# Side-chain swaps in a nanobody against a dienelactone hydrolase domain

The target is a dienelactone hydrolase domain-containing protein from Cyanobacteriota.

Target sequence: MSEITTQDLKLDAGDVQIDAHLAQPAAEGTYPGVIVIQEVFGVNSHIKDVTQRFAKEGYIAIAPAIYQRQAPSFAVGYTAEDLEEGRKYKEQTKASELLNDIQSAINYLKSLPQCNGKFGSIGFCFGGHVVYLAATLPDIQATASFYGAGIATETPGGGEPTITRTKDIKGTIYAFFGTEDPLIPLDQVDQIEAELKKQNIPHRVFRYDGADHGFFCDQRASYNPTAAQDAWERVKGLFQETLKQ

Starting nanobody (both chains are numbered sequentially): QVQLQESGGGLVQAGESLRLSCAASGGTFSFRRMGWFRQAPGKEREFVASILRRRGKEYAMDFVKGRFTISRDNSKNTLYLQMNSLKPEDTAVYYCAAIRLRAGTTSLYLEIYWGQGTQVTVSS

Folding the sequences together gives this model.
Amino acid sequence: MSEITTQDLKLDAGDVQIDAHLAQPAAEGTYPGVIVIQEVFGVNSHIKDVTQRFAKEGYIAIAPAIYQRQAPSFAVGYTAEDLEEGRKYKEQTKASELLNDIQSAINYLKSLPQCNGKFGSIGFCFGGHVVYLAATLPDIQATASFYGAGIATETPGGGEPTITRTKDIKGTIYAFFGTEDPLIPLDQVDQIEAELKKQNIPHRVFRYDGADHGFFCDQRASYNPTAAQDAWERVKGLFQETLKQ
Amino acid sequence: QVQLQESGGGLVQAGESLRLSCAASGGTFSFRRMGWFRQAPGKEREFVASILRRRGKEYAMDFVKGRFTISRDNSKNTLYLQMNSLKPEDTAVYYCAAIRLRAGTTSLYLEIYWGQGTQVTVSS
Repeated sequence: MSEITTQDLKLDAGDVQIDAHLAQPAAEGTYPGVIVIQEVFGVNSHIKDVTQRFAKEGYIAIAPAIYQRQAPSFAVGYTAEDLEEGRKYKEQTKASELLNDIQSAINYLKSLPQCNGKFGSIGFCFGGHVVYLAATLPDIQATASFYGAGIATETPGGGEPTITRTKDIKGTIYAFFGTEDPLIPLDQVDQIEAELKKQNIPHRVFRYDGADHGFFCDQRASYNPTAAQDAWERVKGLFQETLKQ
Repeated sequence: QVQLQESGGGLVQAGESLRLSCAASGGTFSFRRMGWFRQAPGKEREFVASILRRRGKEYAMDFVKGRFTISRDNSKNTLYLQMNSLKPEDTAVYYCAAIRLRAGTTSLYLEIYWGQGTQVTVSS
């Protein structure tokens, strides 16, 4: 088991100071960066666990609180009340601010002497949509997008749907979906896959038979351990091939 | 309003069995997924088992390697957890959870319900 260190810190995003959870290997060395993007529930224990799991795998991982402008310190569980509140904050987000916050996290990691200058991102639910959007940032070489709702139909803050930015994706993207996800009809998954192919983006799209929205989170009733384990192995392979060259 | 109520917990000796029940009330419901989680003192809540209803059939999955069996009686809207060969490390509050699909104006939402919990204590 690799030892890690953790700290909570603030990122300078210009207009706001963004809370973030940082985890990194304790051993000396150079490591790629991974940006971990929350669900609608904030940077809660699940997101911190994912961040720390990447540190144990040899990454400098950071989870920025992308709800900072809406609800500082928001980090909740998985009750119906939690979901209702988190959805409200999601509706107030803007693509330009989300991209700025992710770039601020990247810039922080670049300043660390142990950073090798390669970056990936991973995100879940709302964060799955956000990392698809963030895949357009030049610094992101690999993206793991989990059950991102609305990629084909909308974008935070309004305007053309996020799928219309697919041509601007700079690296490789793996997108993960459950076949029973009522928030993301399979025809939208097909649209995403077709667009990635059309724009010649290196990609894979995974469809897990029987899996619901939120299948990766072992704190949610939707957890699917078989799908979650396979997806984790796929993400580790992607990041190893692209970020640890 | 939808309420989930667990029952069947208690104090037992290691090696014994318990059966937990979770009854749903507050209306007529069809839950697409129901499951069990547990939380030991000082630990985070952890997944135990779930059951998905799909095309009139039910698919169970569990994390406790052959000792626990999840089942559901859809006519009574009741979820069960049969716990065999109990060990002291199974001591926890056990929570029932359920997922219901809700329709909004332009989108669908997952509504998540949790019960109040039932204590299971396994002494050596």

Every structure and binding outcome here is a computational prediction, not a measurement.

## Arg33Val

What is Arg33Val predicted to do to the strength of the complex?

Result: It strengthens it greatly. In the binder's CDR1, Arg33 forms a salt bridge with target Asp212, hydrogen-bonds to the Gly210 backbone and touches Ser222. Valine gives these up and rests against target Ala221. Binder Arg32 and Arg54 also lose some charge pairing, but Tyr59 gains a hydrogen bond to target Asn224 and contact with Pro225. The shorter side chain may let the nanobody settle into a better position. This variant becomes the parent, the design on which the next swap is made.

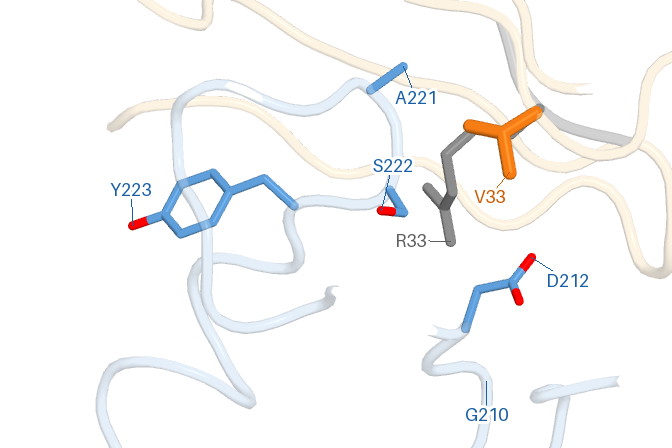
Arg33Val beside target Gly210, Asp212, Ala221 and Ser222, with the old side chain gray, the new one orange and target residues blue. These views use one predicted model apiece and draw its polar contacts as dashes; some don't hold up in repeat predictions, and the text doesn't count them.

## Tyr109Ile

Does Tyr109Ile make this a better or a worse binder in the model?

Result: Neither; it stays comparable. Tyr109, in CDR3, lies against Arg87 on a target helix, whereas isoleucine only grazes it. Close contact with that arginine seems dispensable when a sizeable nonpolar side chain remains. The parent is unchanged.

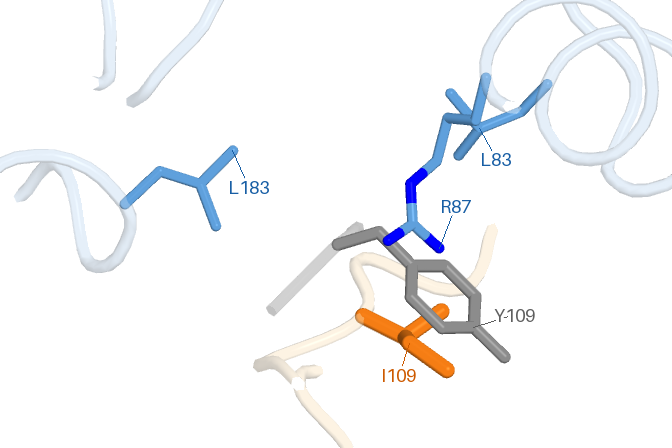
Tyr109Ile with target Leu83, Arg87 and Leu183.

## Tyr109Asp

Is the Tyr109Asp variant predicted to bind the target more strongly?

Result: No, it appears to bind more weakly. Aspartate keeps tyrosine's contact with target Arg87 and adds a salt bridge, but binder Arg102 now sits close to that same positive residue. Repulsion and the loss of nonpolar bulk may outweigh the new charge pair. Tyrosine stays.

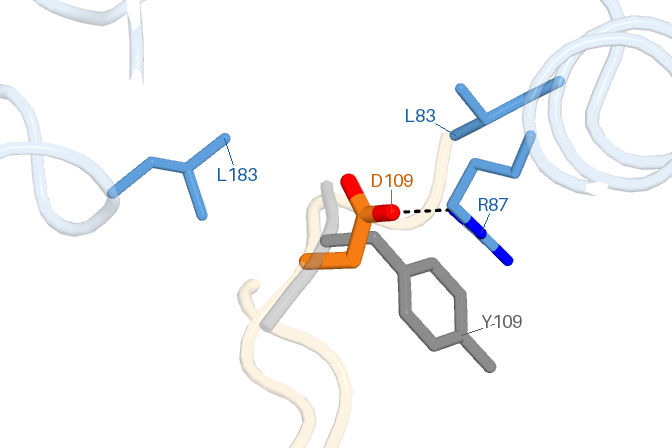
Tyr109Asp with target Leu83, Arg87 and Leu183.

## Ile99Tyr

What happens to predicted binding in the Ile99Tyr variant?

Result: It likely goes down. Ile99, in CDR3, fits against Ala221 and Ser222 in a target loop. Tyrosine hydrogen-bonds to the Ala221 backbone but leaves Ser222. Binder Ser50 and Leu52 pick up contacts, while Tyr59 loses its hold on target Asn224 and Pro225. The large ring seems to shift the interface unfavorably, and the parent keeps isoleucine.

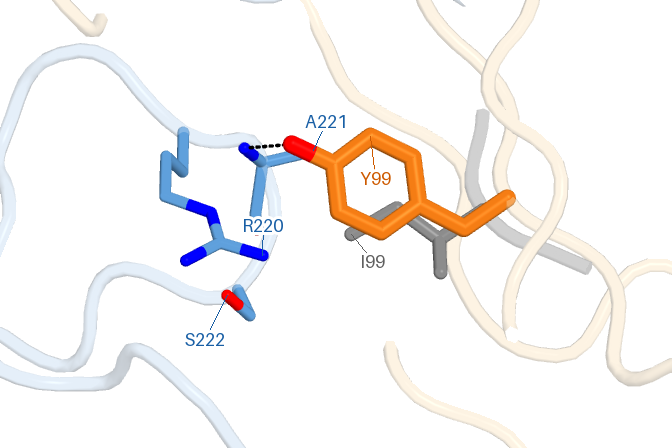
Ile99Tyr with target Arg220, Ala221 and Ser222.

## Tyr109Gly

Might the Tyr109Gly variant be expected to bind the target more poorly?

Result: Yes, poorer binding is expected. Without the ring, position 109 hardly reaches target Arg87. Binder Arg102 again approaches that arginine, and binder Ile112 loses its backbone hydrogen bond with target Ala80. Since isoleucine is tolerated here, bulk may help hold CDR3 in shape, which flexible glycine cannot do. The swap is dropped.

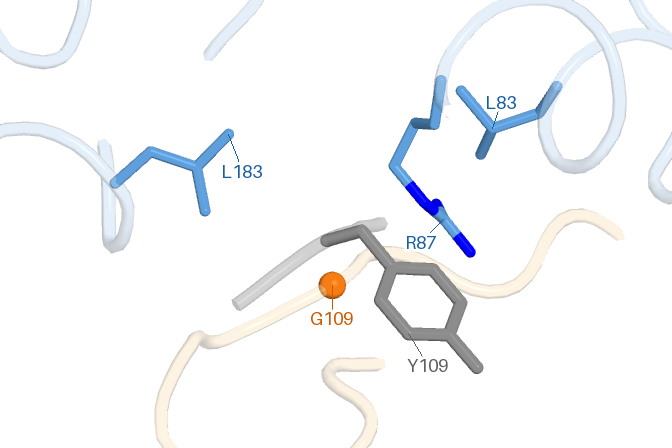
Tyr109Gly with target Leu83, Arg87 and Leu183.

## Ile99Gly

What does Ile99Gly do to the modelled strength of the complex?

Result: It weakens it. Isoleucine's contacts with target Ala221 and Ser222 vanish, and glycine makes no lasting ones. Binder Ser50 and Leu52 gain contacts and Tyr59 loses them, just as with tyrosine at 99. Opposite changes in size cause the same rearrangement, suggesting that isoleucine's fit helps set the nanobody's position. The parent stands.

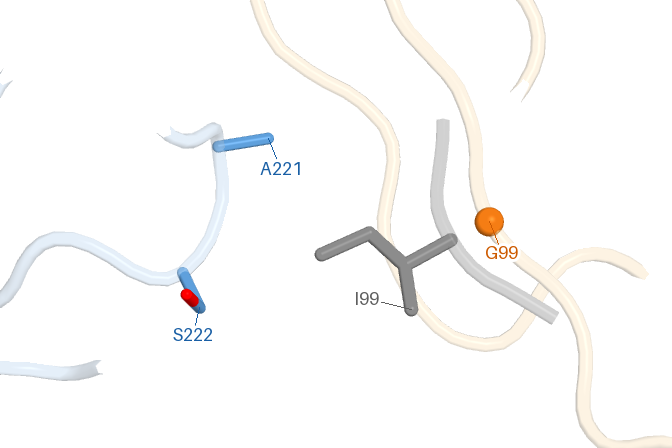
Ile99Gly with target Ala221 and Ser222.

## Arg32Lys/Val33Trp

Is the binder predicted to be better or worse with Arg32Lys/Val33Trp?

Result: A far worse binder. In the parent's CDR1, Arg32 pairs with target Asp212, hydrogen-bonds to the Glu180 backbone and touches Pro182, while Val33 meets Ala221. The variant cannot be placed reliably on the target, so there are no new contacts to read. Lysine offers fewer hydrogen-bonding groups and tryptophan may crowd the site, but their effects cannot be separated. Neither is kept.

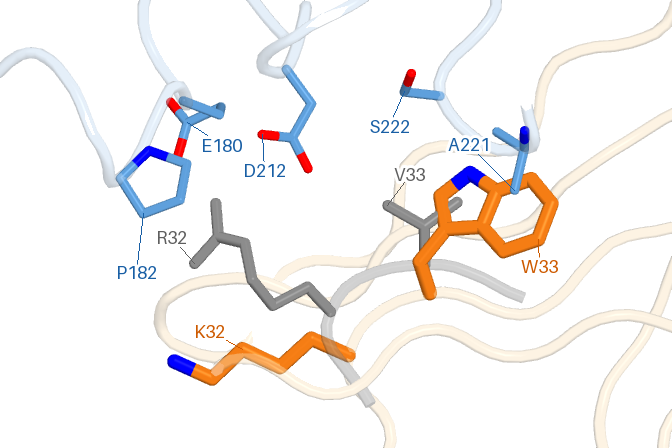
Arg32Lys/Val33Trp with target Glu180, Pro182, Asp212, Ala221 and Ser222.

## Ser107Tyr

Is stronger binding predicted for the Ser107Tyr variant?

Result: No, binding appears weaker. Ser107, in CDR3, hydrogen-bonds to target Arg87, while the much longer tyrosine bonds to target Glu154 instead. This exchange alone does not explain the decline, though the short link to Arg87 may steady the loop better. Serine stays.

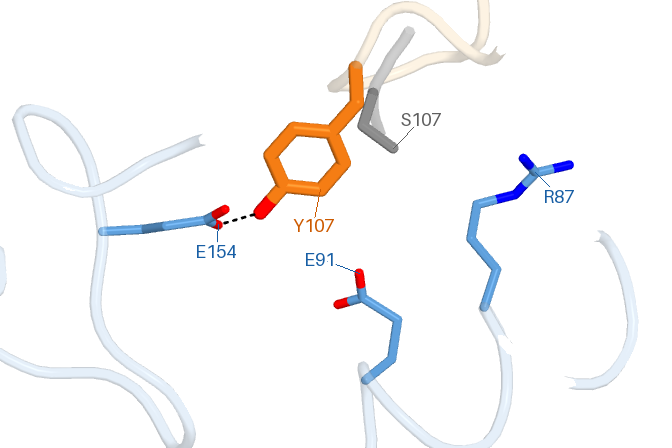
Ser107Tyr with target Arg87, Glu91 and Glu154.

## Gly104Arg/Ile112Glu

How does predicted binding respond to Gly104Arg/Ile112Glu?

Result: It likely goes up. Both swaps are in CDR3. Gly104 has no stable partner, whereas arginine forms a salt bridge with target Glu84. Glu112 keeps isoleucine's contact with target Tyr78, and adds a salt bridge to Arg220 and a hydrogen bond to the Ala221 backbone. Nearby, binder Tyr109 gains contact with target Leu83 and binder Leu110 with Pro182, while binder Trp114 lets go of target Tyr78 and Thr79.

Each new charge meets an opposite one, a plausible source of the gain, but neither swap can be credited alone. Both pass into the new parent.

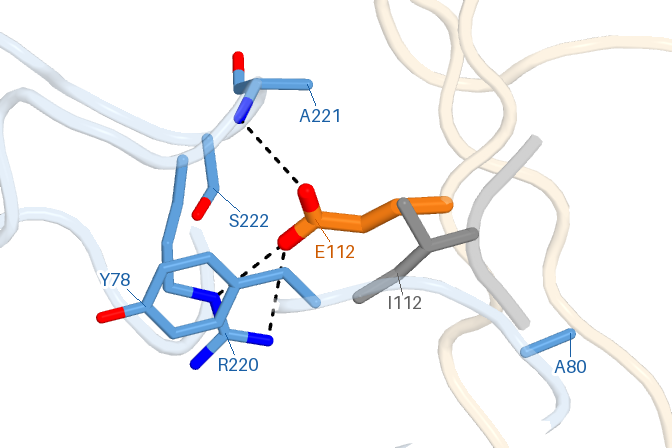
Ile112Glu with target Tyr78, Ala80, Arg220 and Ala221.

## Val33Tyr/Tyr59Asn

Should we expect poorer binding from the Val33Tyr/Tyr59Asn variant?

Result: Yes, poorer binding is predicted. Val33 now only brushes target Asp212 and Ala221. Tyrosine reaches Asp212, Ser222 and the Gly210 backbone, much as the starting arginine does. In CDR2, Asn59 still touches target Pro225 but lacks Tyr59's hydrogen bond and contact with Asn224. Bulk at 33, lost reach at 59, or both could be responsible. The parent keeps Val33 and Tyr59.

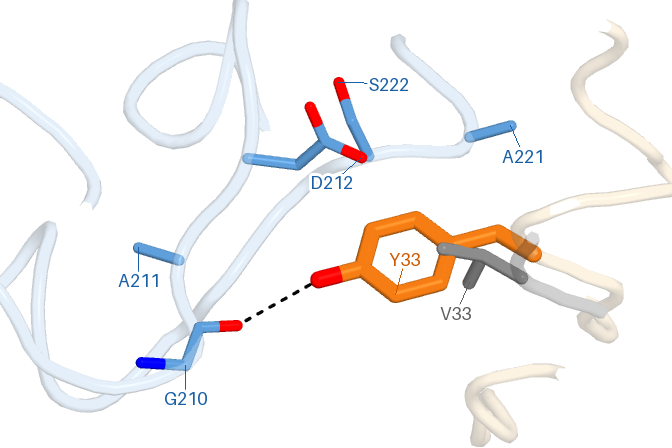
Val33Tyr with target Gly210, Asp212, Ala221 and Ser222.

## Tyr109Trp

What effect is Tyr109Trp expected to have on the strength of the complex?

Result: It strengthens it. In the current parent, Tyr109 lies against target Leu83 and Arg87, and tryptophan extends that coverage to Glu84. Binder Tyr59 also gains contact with target Thr226, and binder Ala97 and Glu112 with Ala221. The broad ring probably covers the helix face more fully while supplying the bulk that aspartate and glycine lack. This variant becomes the parent.

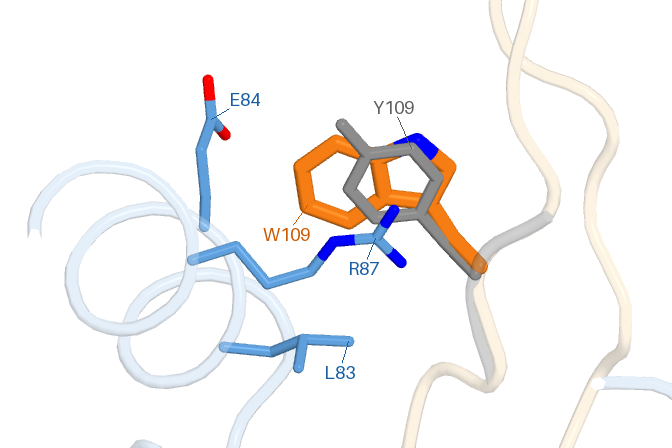
Tyr109Trp with target Leu83, Glu84 and Arg87.

## Leu52Phe

Does the model make Leu52Phe a better or a worse binder?

Result: A better binder. In CDR2, Leu52 touches target Gly210, whereas phenylalanine leans on Ser222, and binder Val33 regains contact with Ala221. Binder Arg45, Tyr59 and Ala97 give up contacts with target Gln219, Thr226 and Ala221, respectively. A flat ring may fit this target loop well enough to offset those losses. Phe52 is carried forward.

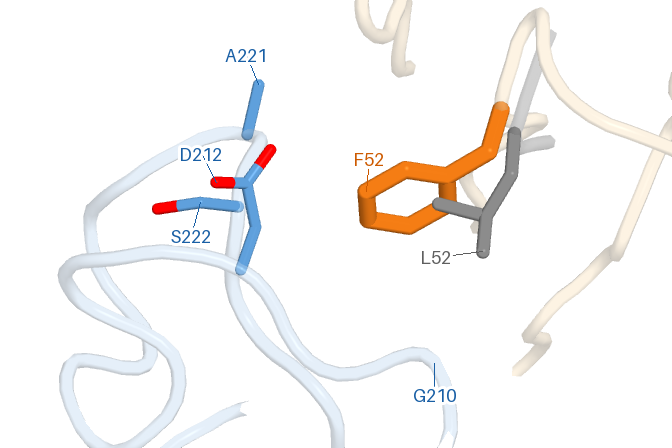
Leu52Phe with target Gly210, Asp212, Ala221 and Ser222.

## Ile99His

Is the Ile99His variant predicted to hold the target more tightly?

Result: No, it appears to bind more weakly. Histidine keeps the contact with target Ser222 but loses Ala221. Like tyrosine and glycine, it fails to span both residues, which suggests that a branched, nonpolar side chain suits the spot. Isoleucine remains.

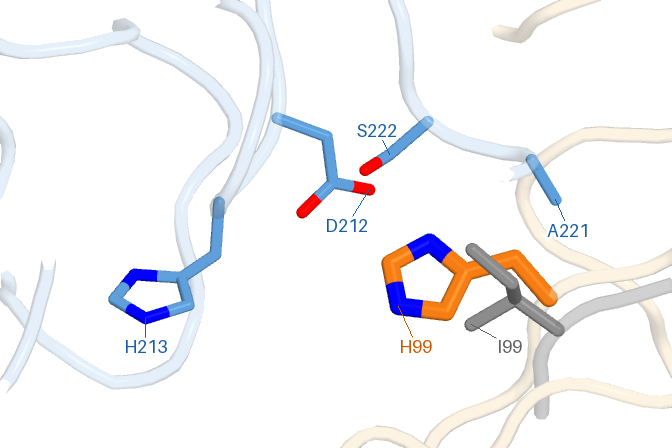
Ile99His with target Asp212, His213, Ala221 and Ser222.

## Phe52Pro/Leu108Ile

What happens to modelled binding with Phe52Pro/Leu108Ile?

Result: It likely goes down. Proline loses Phe52's contact with target Ser222 and finds no steady replacement, and binder Val33 slips off Ala221. In CDR3, Ile108 touches target Leu183 but lacks the hydrogen bond from Leu108's backbone to Arg87. Both swaps restrict the backbone and remove an interaction, so either could be the cause. The parent is retained.

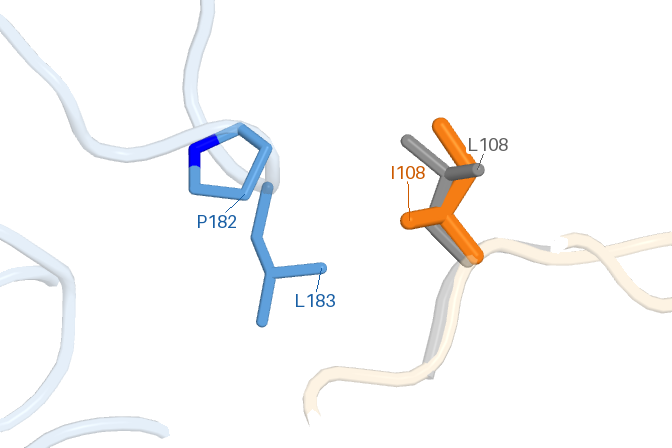
Leu108Ile with target Pro182 and Leu183.

## Glu112Lys

Might the Glu112Lys variant be expected to bind more poorly?

Result: Yes, far poorer binding is expected. Glu112 pairs with target Arg220, touches Tyr78 and hydrogen-bonds to the backbones of Ala80 and Ala221. With lysine, the model finds no dependable arrangement of the complex. Reversing the charge probably replaces attraction to Arg220 with repulsion. Glutamate stays.

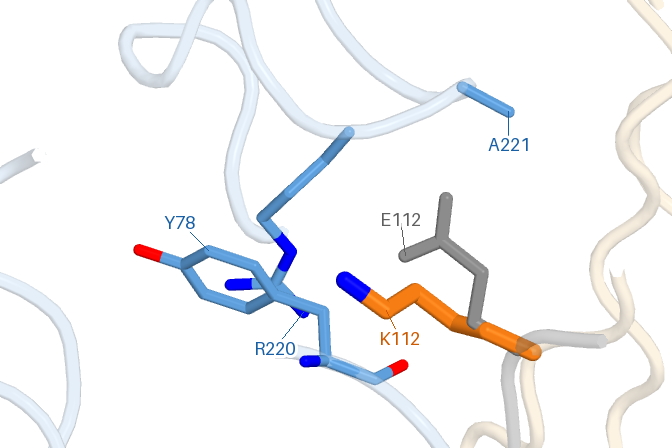
Glu112Lys with target Tyr78, Arg220 and Ala221.

## The best design

The best design is the Leu52Phe variant, which carries Arg33Val/Leu52Phe/Gly104Arg/Tyr109Trp/Ile112Glu. It is predicted to bind far better than the starting nanobody, and its interface is modelled with confidence.

Final sequence: QVQLQESGGGLVQAGESLRLSCAASGGTFSFRVMGWFRQAPGKEREFVASIFRRRGKEYAMDFVKGRFTISRDNSKNTLYLQMNSLKPEDTAVYYCAAIRLRARTTSLWLEEYWGQGTQVTVSS

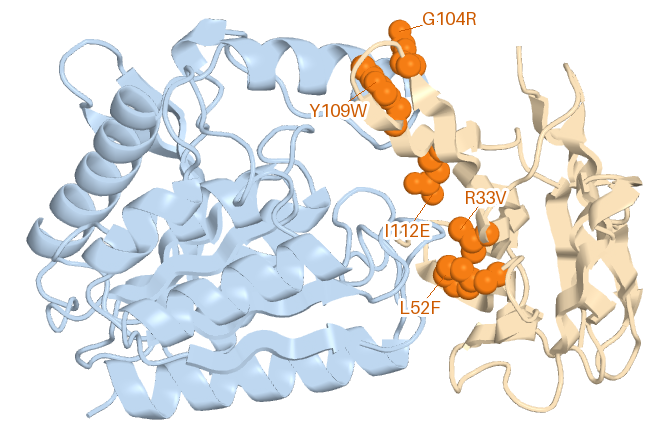
The whole final complex, with the target pale blue, the binder pale orange and the side chains that differ from the start as orange spheres.

## What this target wants from a binder

Along the target loop from Gln219 to Pro225, the predictions favor well-fitted nonpolar side chains: a small valine at binder position 33, isoleucine at 99 and phenylalanine at 52. Binder Tyr59 reaches target Asn224 and Pro225, although it is never changed alone. Framework Phe37 and Phe47 also line this loop but are untested.

On the target helix bearing Leu83, Glu84 and Arg87, the predictions favor nonpolar bulk at binder position 109, with tryptophan doing best. Binder Ser107 and the Leu108 backbone supply hydrogen bonds to Arg87.

The favored design also matches charges, setting binder Glu112 against target Arg220, Arg104 against Glu84, Arg32 against Asp212 and Arg54 against Glu180. The evidence is strongest for position 112.

The predictions argue against lysine at 112, glycine or aspartate at 109, glycine or a ring at 99, tyrosine at 107 and arginine at 33. Aromatics at 33 and proline at 52 are also suspect, though they appear only in paired swaps. An added salt bridge or hydrogen bond is no guarantee of better predicted binding, so judge each swap by what happens across the whole interface.